The target was an HPt domain-containing protein from the Bacteroidota/Chlorobiota group.

Target sequence: MKTPYNYKFINTEYLYGVSENNDFLKKIFSLFKEQVQTLKKELPEFLNTKNYEDLAELIHKAKSSISIFGMTEQAESLKLLEKDIRNSLNPETYKDRIFDFISDCENAVSEIKILENTLS

Starting antibody Fv: VH: QVQLVQSGAEVKKPGSSVKVSCKASGGIFPSNRASWVRQAPGQGLEWMGRIYPVPSFTNYAQKFQGRVTITADKSTSTAYMELSSLRSEDTAVYYCARQIRLSYTRPGGYGMPVWGQGTAVTVSS VL: DIQMTQSPSSLSASVGDRVTITCRASQSVSKYLSWYQQKPGKAPKLLIYAASNLHSGVPSRFSGSGSGTDFTLTITSLQPEDFATYYCQQWFSDPYTFGQGTKVEIK

The predicted pose of the binder on its target:
């Protein structure tokens, strides 16, 4: 019987539309978990050192990565943040937007671990 | 249906410390960004600081820097605010509140829709 | 720190009145502004976010407007349950300061 867990951050229907192969999905999960560790370290570092070029580039890459998991609202939020950073707009707002995104990634990883336990 | 339940009222002497707890029920704690806000008797609301529990990261208002410590315990879904070197001016109701992203696309789509019931702290000699 | 100044500090009104409360920021906060209602002995309740967006479950008689430094909360037909203190809060830059409050009292 399927677990009744209600996924709030990842979109499992979208993800299964990408692939139904469990071994492939587990590889995607593993790569994403590693990527989240990089984002957690480097996003705050680039922000704190005001390295806005590298910050925007990392956000751009992260947008693509989360799209695989159907995190479309988070991807749209990152698109707007990247635009602001590249245009030097509203720098006072970057910290909250970045830390909200990191938190969403951590929650997505927690859900991925739950989903992974349902795969054989 | 997330609810925030805070610890009970406290009476403290000047120079001591207070630690207020805020337990989240009905939700996954890692998704809860917590802010702490206080309100002195007859006064307005004052933002003190916040925590992102995962990764653990805190910001404090400059006024409280050095005296406030905000922490979180993921295993018990509980956040804590500790204020040290208490003065009579610290007499207030202390609230925890969940900071939530209410819109992903609108500028300033943040707010605090969920609040604890408040913890009265009285600092008297 | 960004100072948030509300006007008036208090007002008296009757049921059915249109009430307008303003909030002015000491520097631009774009649309990074929320409004709260607080009744005595209770925690604040979120009304408006992003300057003009009504939070879920809040009556449509409440509305917000403004951007930059000048913001307005409007109640179009005051009800008995609307007598409370109202606060604005900016989310542009920490510390995320509140206005000093506007008390709406029954006339």
């Amino acid at each position: 019987m399927k677990t009744p867990y209600n996924y709030k951050f990842i979109n499992t229907e979208y993800l299964y539309g990408v692939s139904e192969n469990n071994d492939f999905l587990k590889k995607i999960f593993s790569l994403f978990k590693e990527q989240v560790q990089t984002l957690k370290k480097e996003l705050p570092e680039f922000l704190n050192t005001k390295n806005y070029e590298d910050l925007a580039e990392l956000i751009h890459k992260a947008k693509s990565s989360i799209s695989i998991f159907g995190m479309t609202e988070q991807a749209e939020s990152l698109k707007l943040l990247e635009k602001d950073i590249r245009n030097s707009l509203n720098p006072e707002t970057y910290k909250d937007r970045i830390f909200d995104f990191i938190s969403d990634c951590e929650n997505a990883v927690s859900e991925i671990k739950i989903l992974e336990n349902t795969l054989s | 249906q997330v609810q925030l339940v805070q610890s009970g009222a406290e009476v403290k002497k000047p120079g001591s410390s207070v630690k207020v707890s805020c337990k989240a029920s009905g939700g996954i704690f890692p998704s809860n960004r917590a802010s702490w806000v206080r309100q002195a008797p007859g006064q307005g609301l004052e933002w003190m600081g916040r925590i992102y529990p995962v990764p653990s990261f805190t910001n404090y208002a400059q006024k409280f820097q050095g005296r406030v410590t905000i922490t979180a315990d993921k295993s018990t879904s509980t956040a804590y605010m500790e204020l040290s070197s208490l003065r009579s001016e610290d007499t207030a109701v202390y609230y925890c509140a969940r900071q939530i992203r209410l819109s992903y696309t609108r500028p300033g789509g943040y707010g605090m829709p969920v609040w604890g019931q408040g913890t009265a702290v009285t600092v008297s000699s | 720190d960004i100072q948030m100044t509300q006007s008036p500090s208090s007002l008296s009104a009757s049921v059915g009145d249109r009430v307008t409360i303003t909030c002015r920021a000491s520097q631009s906060v774009s649309k990074y502004l929320s409004w709260y209602q607080q009744k005595p002995g209770k925690a604040p309740k979120l009304l408006i976010y992003a300057a003009s967006n009504l939070h879920s479950g809040v009556p449509s008689r409440f509305s917000g407007s403004g951007s930059g430094t000048d913001f307005t909360l409007t109640i179009t037909s005051l009800q008995p349950e609307d007598f409370a203190t109202y606060y604005c809060q900016q989310w542009f830059s920490d510390p995320y300061t509140f206005g000093q409050g506007t008390k709406v009292e029954i006339k």

Every structure and outcome here was computed, and none was measured.

The first candidate was L:Phe92Ile + L:Ser93Gly, and its predicted affinity was maintained. (H: and L: mark the antibody's heavy and light chains, each numbered sequentially; unprefixed residues are the target's.) In CDR-L3, isoleucine rested against Glu92 and Thr93 as phenylalanine had, while glycine gave up serine's contact with Glu92. Apparently a smaller hydrophobic side chain could cover this patch.

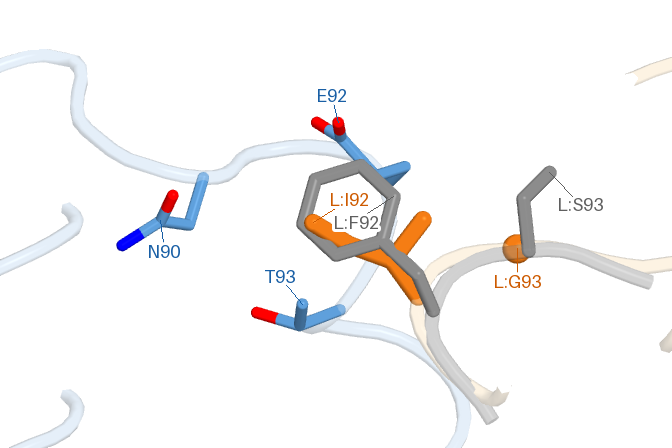
L:Phe92Ile + L:Ser93Gly beside Asn90, Glu92 and Thr93, with old side chains gray, new ones orange and target residues blue. Throughout, dashed lines are the polar contacts of just the one model drawn; only those that persist from model to model count as bonds in the text.

In this binder, H:Val54Leu did not appreciably alter predicted binding. This CDR-H2 residue lay against Glu106 before and after, so the extra carbon found no new partner. The starting design remained the incumbent, the best so far.

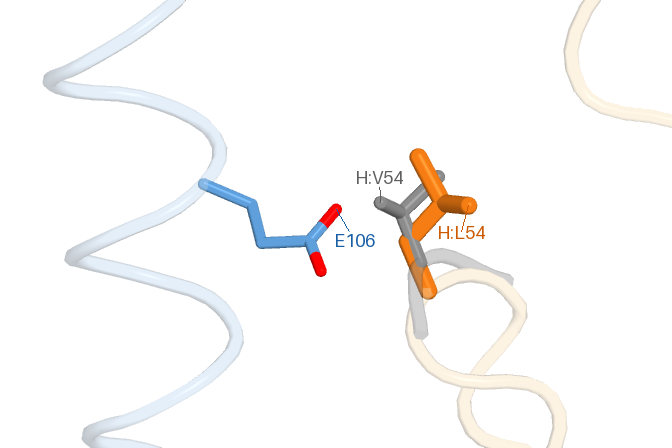
H:Val54Leu beside Glu106.

Against the incumbent, H:Tyr110Ser likely tied on modelled binding. The CDR-H3 tyrosine had leaned on Asp100 and hydrogen-bonded to it, whereas serine held no lasting contact. The pose shifted, and the losses included the H:Arg50 salt bridge to Asp96. New contacts, such as H:Tyr52 with Lys95 and H:Pro107 with Thr93, may have compensated.

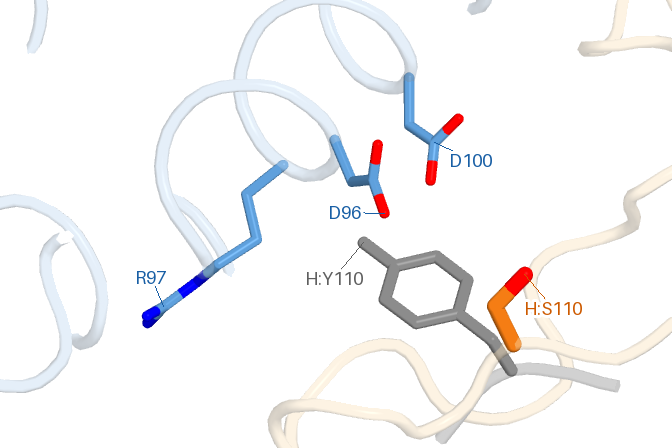
H:Tyr110Ser with Asp96, Arg97 and Asp100.

Next came H:Pro30Gly + H:Tyr110Arg, and computed affinity held level. In CDR-H1, proline had only grazed Ser103 and Asn107, while glycine made a backbone hydrogen bond to Asn107. The arginine lay against Asp96 and replaced tyrosine's hydrogen bond to Asp100 with a salt bridge. Contacts with Lys95 appeared too, but H:Arg50 lost its bridge to Asp96, so the changes may have cancelled out.

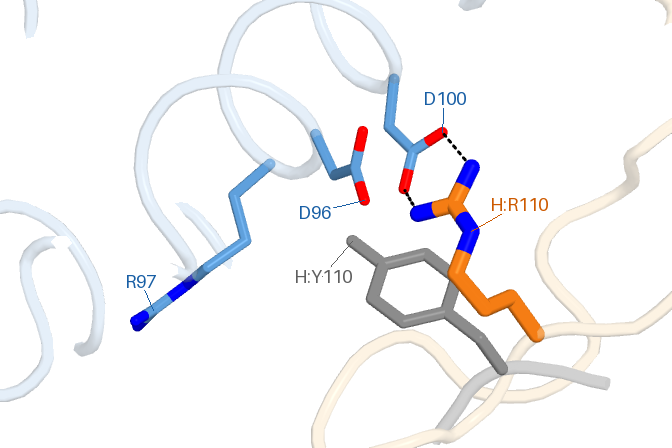
H:Tyr110Arg with Asp96, Arg97 and Asp100.

H:Arg101Lys + L:Trp91Tyr left this binder's predicted binding about the same. In CDR-H3, lysine kept the positive charge but lost arginine's salt bridge to Asp104, merely brushing Ser77 and Asp100. Either aromatic residue in CDR-L3 scarcely reached Asp96, and H:Tyr110 moved its contact from Asp100 to Asp96. That particular bridge to Asp104 therefore seemed dispensable.

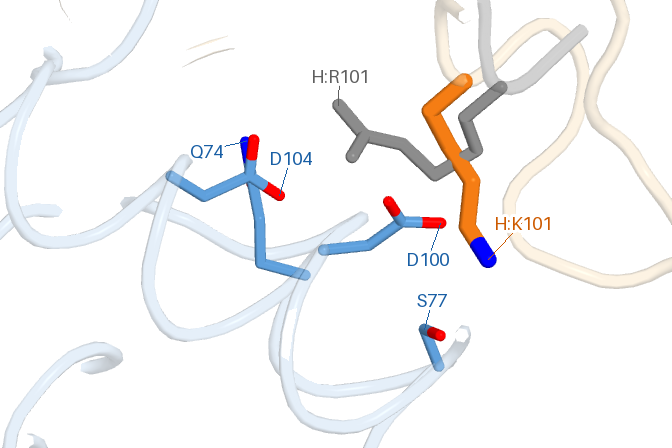
H:Arg101Lys among Gln74, Ser77, Asp100 and Asp104.

Set against the incumbent, H:Ser31Met + L:Trp91Tyr was a likely draw on predicted binding. The CDR-H1 serine had lightly touched Phe9 and Asn107, and methionine, despite its length, settled on neither. The light-chain tyrosine again only skimmed Asp96. Elsewhere, H:Phe29 met Asn107, H:Asn59 hydrogen-bonded to Lys95, and H:Tyr110 traded Asp100 for Asp96, without net benefit.

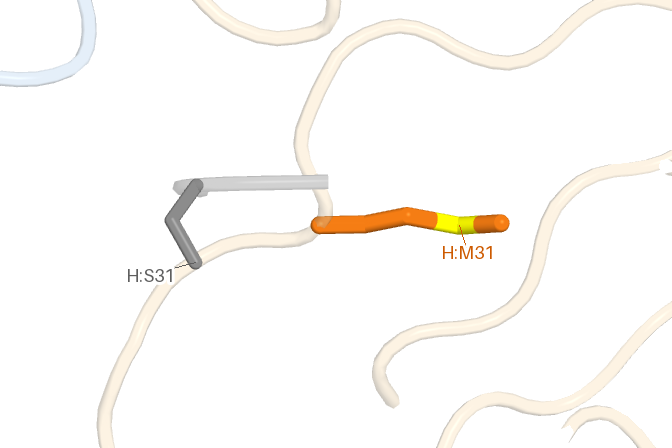
H:Ser31Met, with the old binder laid onto the new pose and no target residue close enough to draw.

With H:Gln99Leu, expected affinity was maintained. This CDR-H3 glutamine had made only glancing contact with Asp96, and leucine made no steady contact at all, so there was probably little to lose.

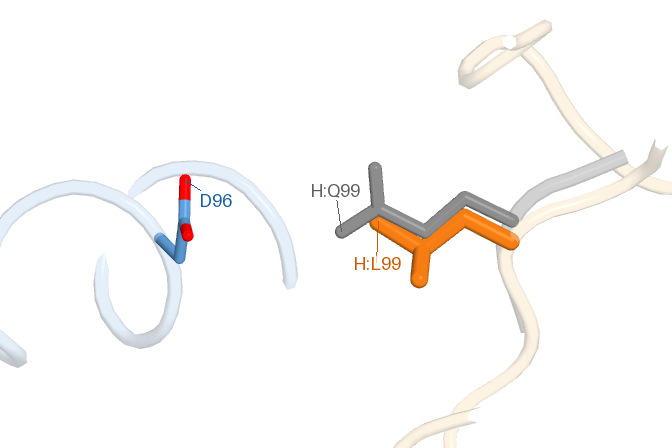
H:Gln99Leu near Asp96.

In this binder, H:Arg33Glu reduced predicted binding. The CDR-H1 arginine had formed a salt bridge with Asp100. The candidate could not be placed reliably on the target, so its contacts were unknown, but a carboxylate facing that aspartate would plausibly be repelled.

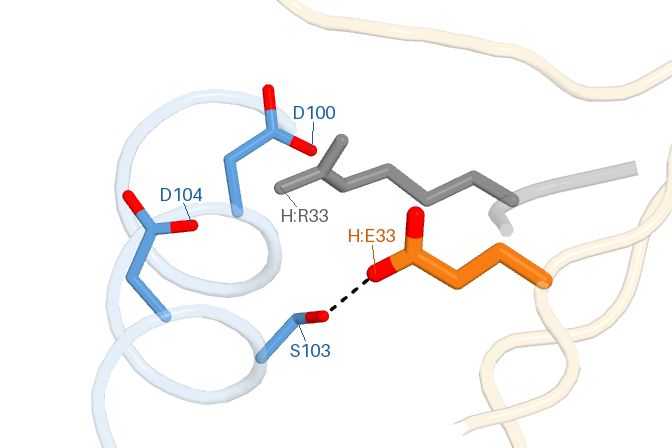
H:Arg33Glu with Asp100, Ser103 and Asp104.

At the same position, H:Arg33Thr likely matched the incumbent on computed binding. Threonine also gave up the Asp100 bridge and found no replacement, although nearby H:Phe29 settled against Phe9 and Asn107. Together, the two substitutions suggested that introducing a negative charge mattered more than losing the arginine.

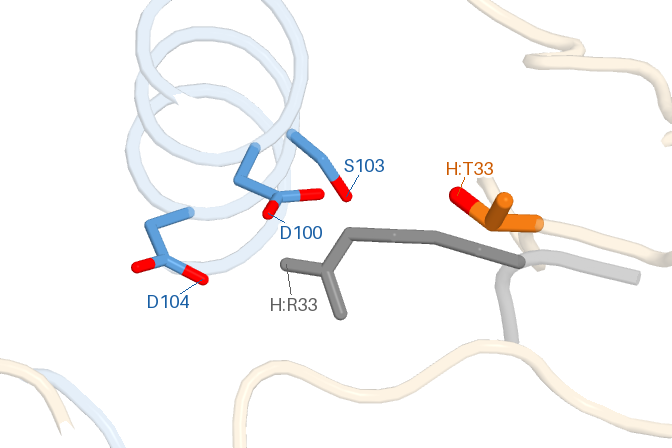
H:Arg33Thr with Asp100, Ser103 and Asp104.

Then came H:Arg101Glu, and predicted affinity worsened greatly. Arginine had paired with Asp104, while the glutamate version yielded no trustworthy pose. Since lysine had been tolerated without that pairing, the likely problem was charge reversal beside the acidic Asp100 and Asp104.

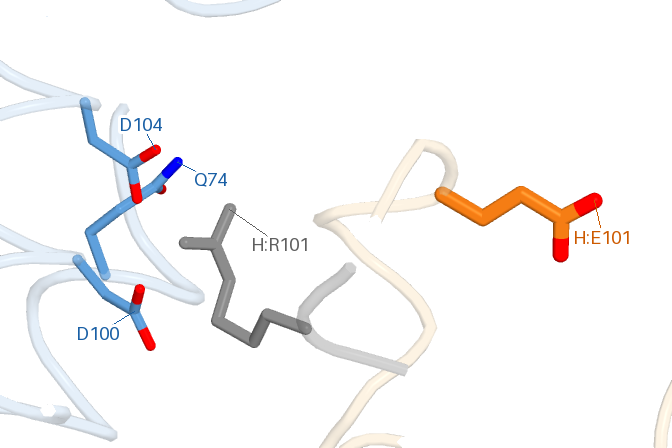
H:Arg101Glu laid onto the earlier design's pose, with Gln74, Asp100 and Asp104.

H:Gly109Ala made no real difference to this binder's modelled binding. Neither residue engaged the target consistently, and CDR-H3 seemed to have room for the methyl group. No substitution had been carried forward to this point.

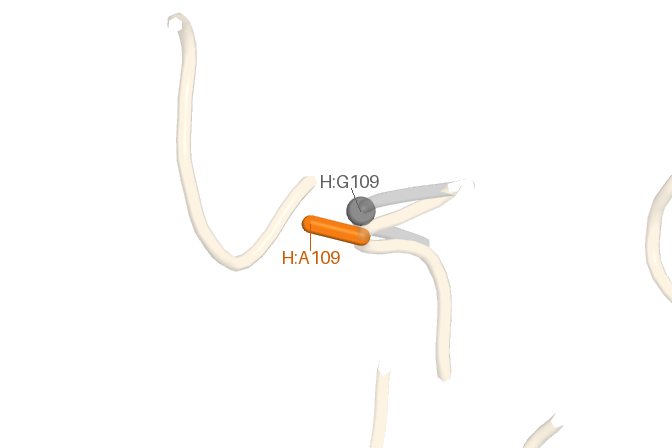
H:Gly109Ala, with no target residue close enough to draw.

Against the incumbent, H:Ser31Asn likely won on predicted binding. Where serine had only skimmed Phe9 and Asn107, asparagine packed against Phe9. Methionine had found no hold here, so length alone was an unlikely explanation; a compact amide may better suit this partly aromatic, partly polar surface. This candidate became the incumbent.

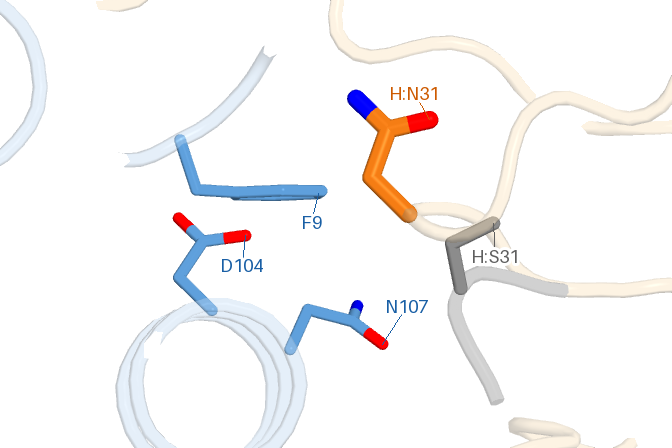
H:Ser31Asn with Phe9, Asp104 and Asn107.

On that background came H:Pro55Leu + H:Phe57Glu, and computed affinity improved. In CDR-H2, proline had rested on Ile102, whereas leucine reached Lys40. Glutamate kept phenylalanine's contact with Phe99, and its charge may have suited nearby Lys95. Meanwhile H:Asn31 gained packing and a backbone hydrogen bond with Ser103, plus a hydrogen bond to Asn107. These changes apparently outweighed losing the H:Arg50 bridge to Asp96 and a hydrogen bond from H:Tyr104 to Asp104. Both substitutions were carried forward, and neither could be credited alone.

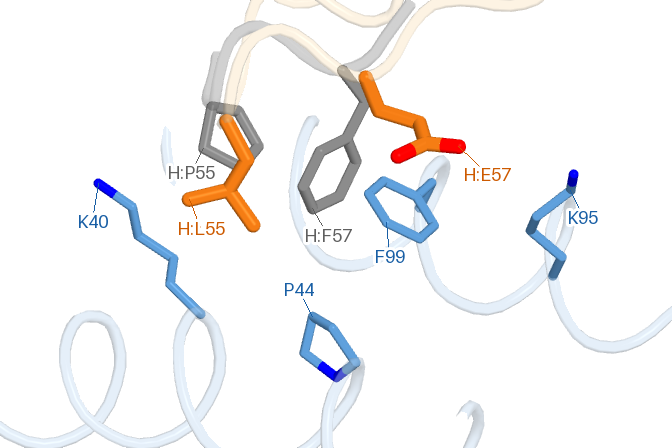
H:Pro55Leu + H:Phe57Glu with Lys40, Pro44, Lys95 and Phe99, the old binder laid onto the new pose.

In this updated binder, H:Gly108Tyr + H:Tyr110Arg left predicted binding essentially unchanged. Like the glycine before it, H:Tyr108 found no stable partner. H:Arg110 again swapped tyrosine's contacts with Asp100 for a salt bridge, and H:Arg50 regained Asp96, but H:Arg33 lost a bridge to Asp96 and H:Arg101 lost one to Asp100. The arginines may have been competing for the same carboxylates. The incumbent stayed.

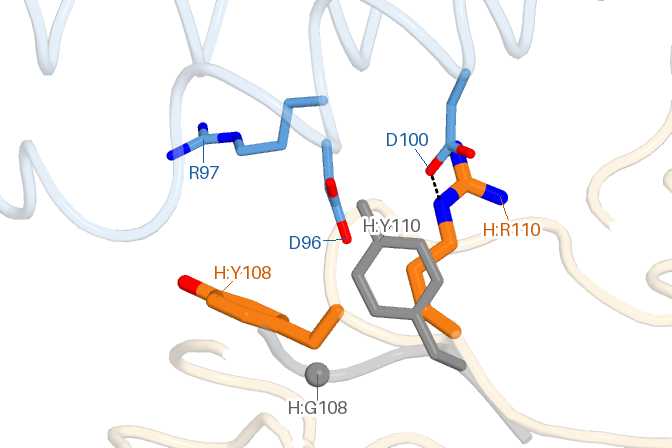
H:Gly108Tyr + H:Tyr110Arg with Asp96, Arg97 and Asp100.

Compared with the incumbent, L:Pro95Leu likely came out ahead on modelled binding. Neither residue at this CDR-L3 position steadily touched the target, so direct contacts did not explain the result. Replacing proline may have let the loop adjust: L:Asp94 no longer sat close to the like-charged Asp96, and H:Arg50 recovered its bridge to that residue, although H:Tyr110 lost its packing against Asp100. The substitution was kept.

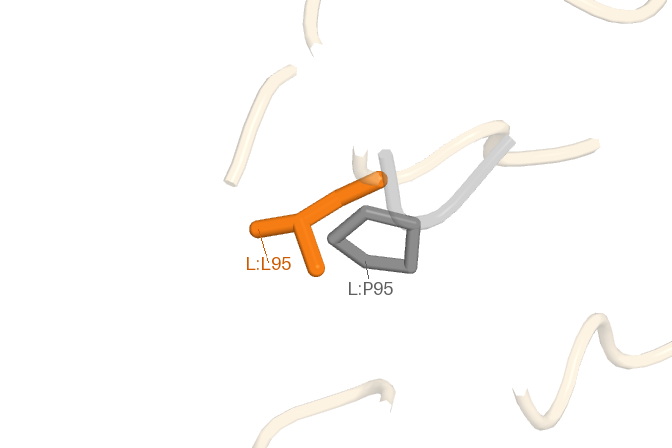
L:Pro95Leu, with no target residue close enough to draw.

The best design overall thus carried H:Ser31Asn + H:Pro55Leu + H:Phe57Glu + L:Pro95Leu. Its predicted binding was far better than the starting design's, and its interface was modelled with confidence.

Final sequence: VH: QVQLVQSGAEVKKPGSSVKVSCKASGGIFPNNRASWVRQAPGQGLEWMGRIYPVLSETNYAQKFQGRVTITADKSTSTAYMELSSLRSEDTAVYYCARQIRLSYTRPGGYGMPVWGQGTAVTVSS VL: DIQMTQSPSSLSASVGDRVTITCRASQSVSKYLSWYQQKPGKAPKLLIYAASNLHSGVPSRFSGSGSGTDFTLTITSLQPEDFATYYCQQWFSDLYTFGQGTKVEIK

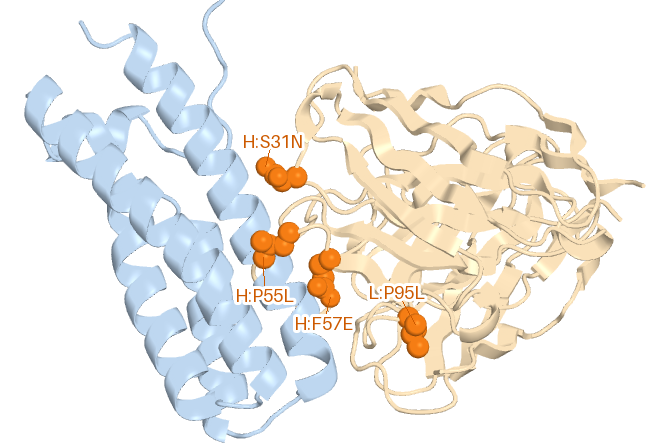
The whole final complex, with the target pale blue, the binder pale orange and side chains that differ from the start as orange spheres.

So what did this target want from a binder? The predictions favored positive charges and hydrogen-bond donors facing its acidic helical stretch of Asp96, Asp100 and Asp104. In the final model, H:Arg33, H:Arg50 and H:Arg101 supplied salt bridges to Asp96 or Asp100, and H:Tyr52, H:Tyr110 and L:Tyr96 supplied hydrogen bonds. Around them, H:Phe29 covered Lys8, Phe9 and Asn107, H:Tyr104 covered Glu73, Gln74 and Ser77, and L:Phe92 covered Glu92 and Thr93, where isoleucine also served.

The predicted gains came from substitutions around that charged center. They favored a compact amide at H:31, leucine at H:55 together with glutamate at H:57, which ultimately bridged to Lys95, and leucine over proline at L:95. An extra arginine at H:110 or more bulk at H:54, H:108 or H:109 brought no evident advantage. Individual salt bridges could be spared, but what the predictions said to avoid was a negative charge at H:33 and, above all, at H:101.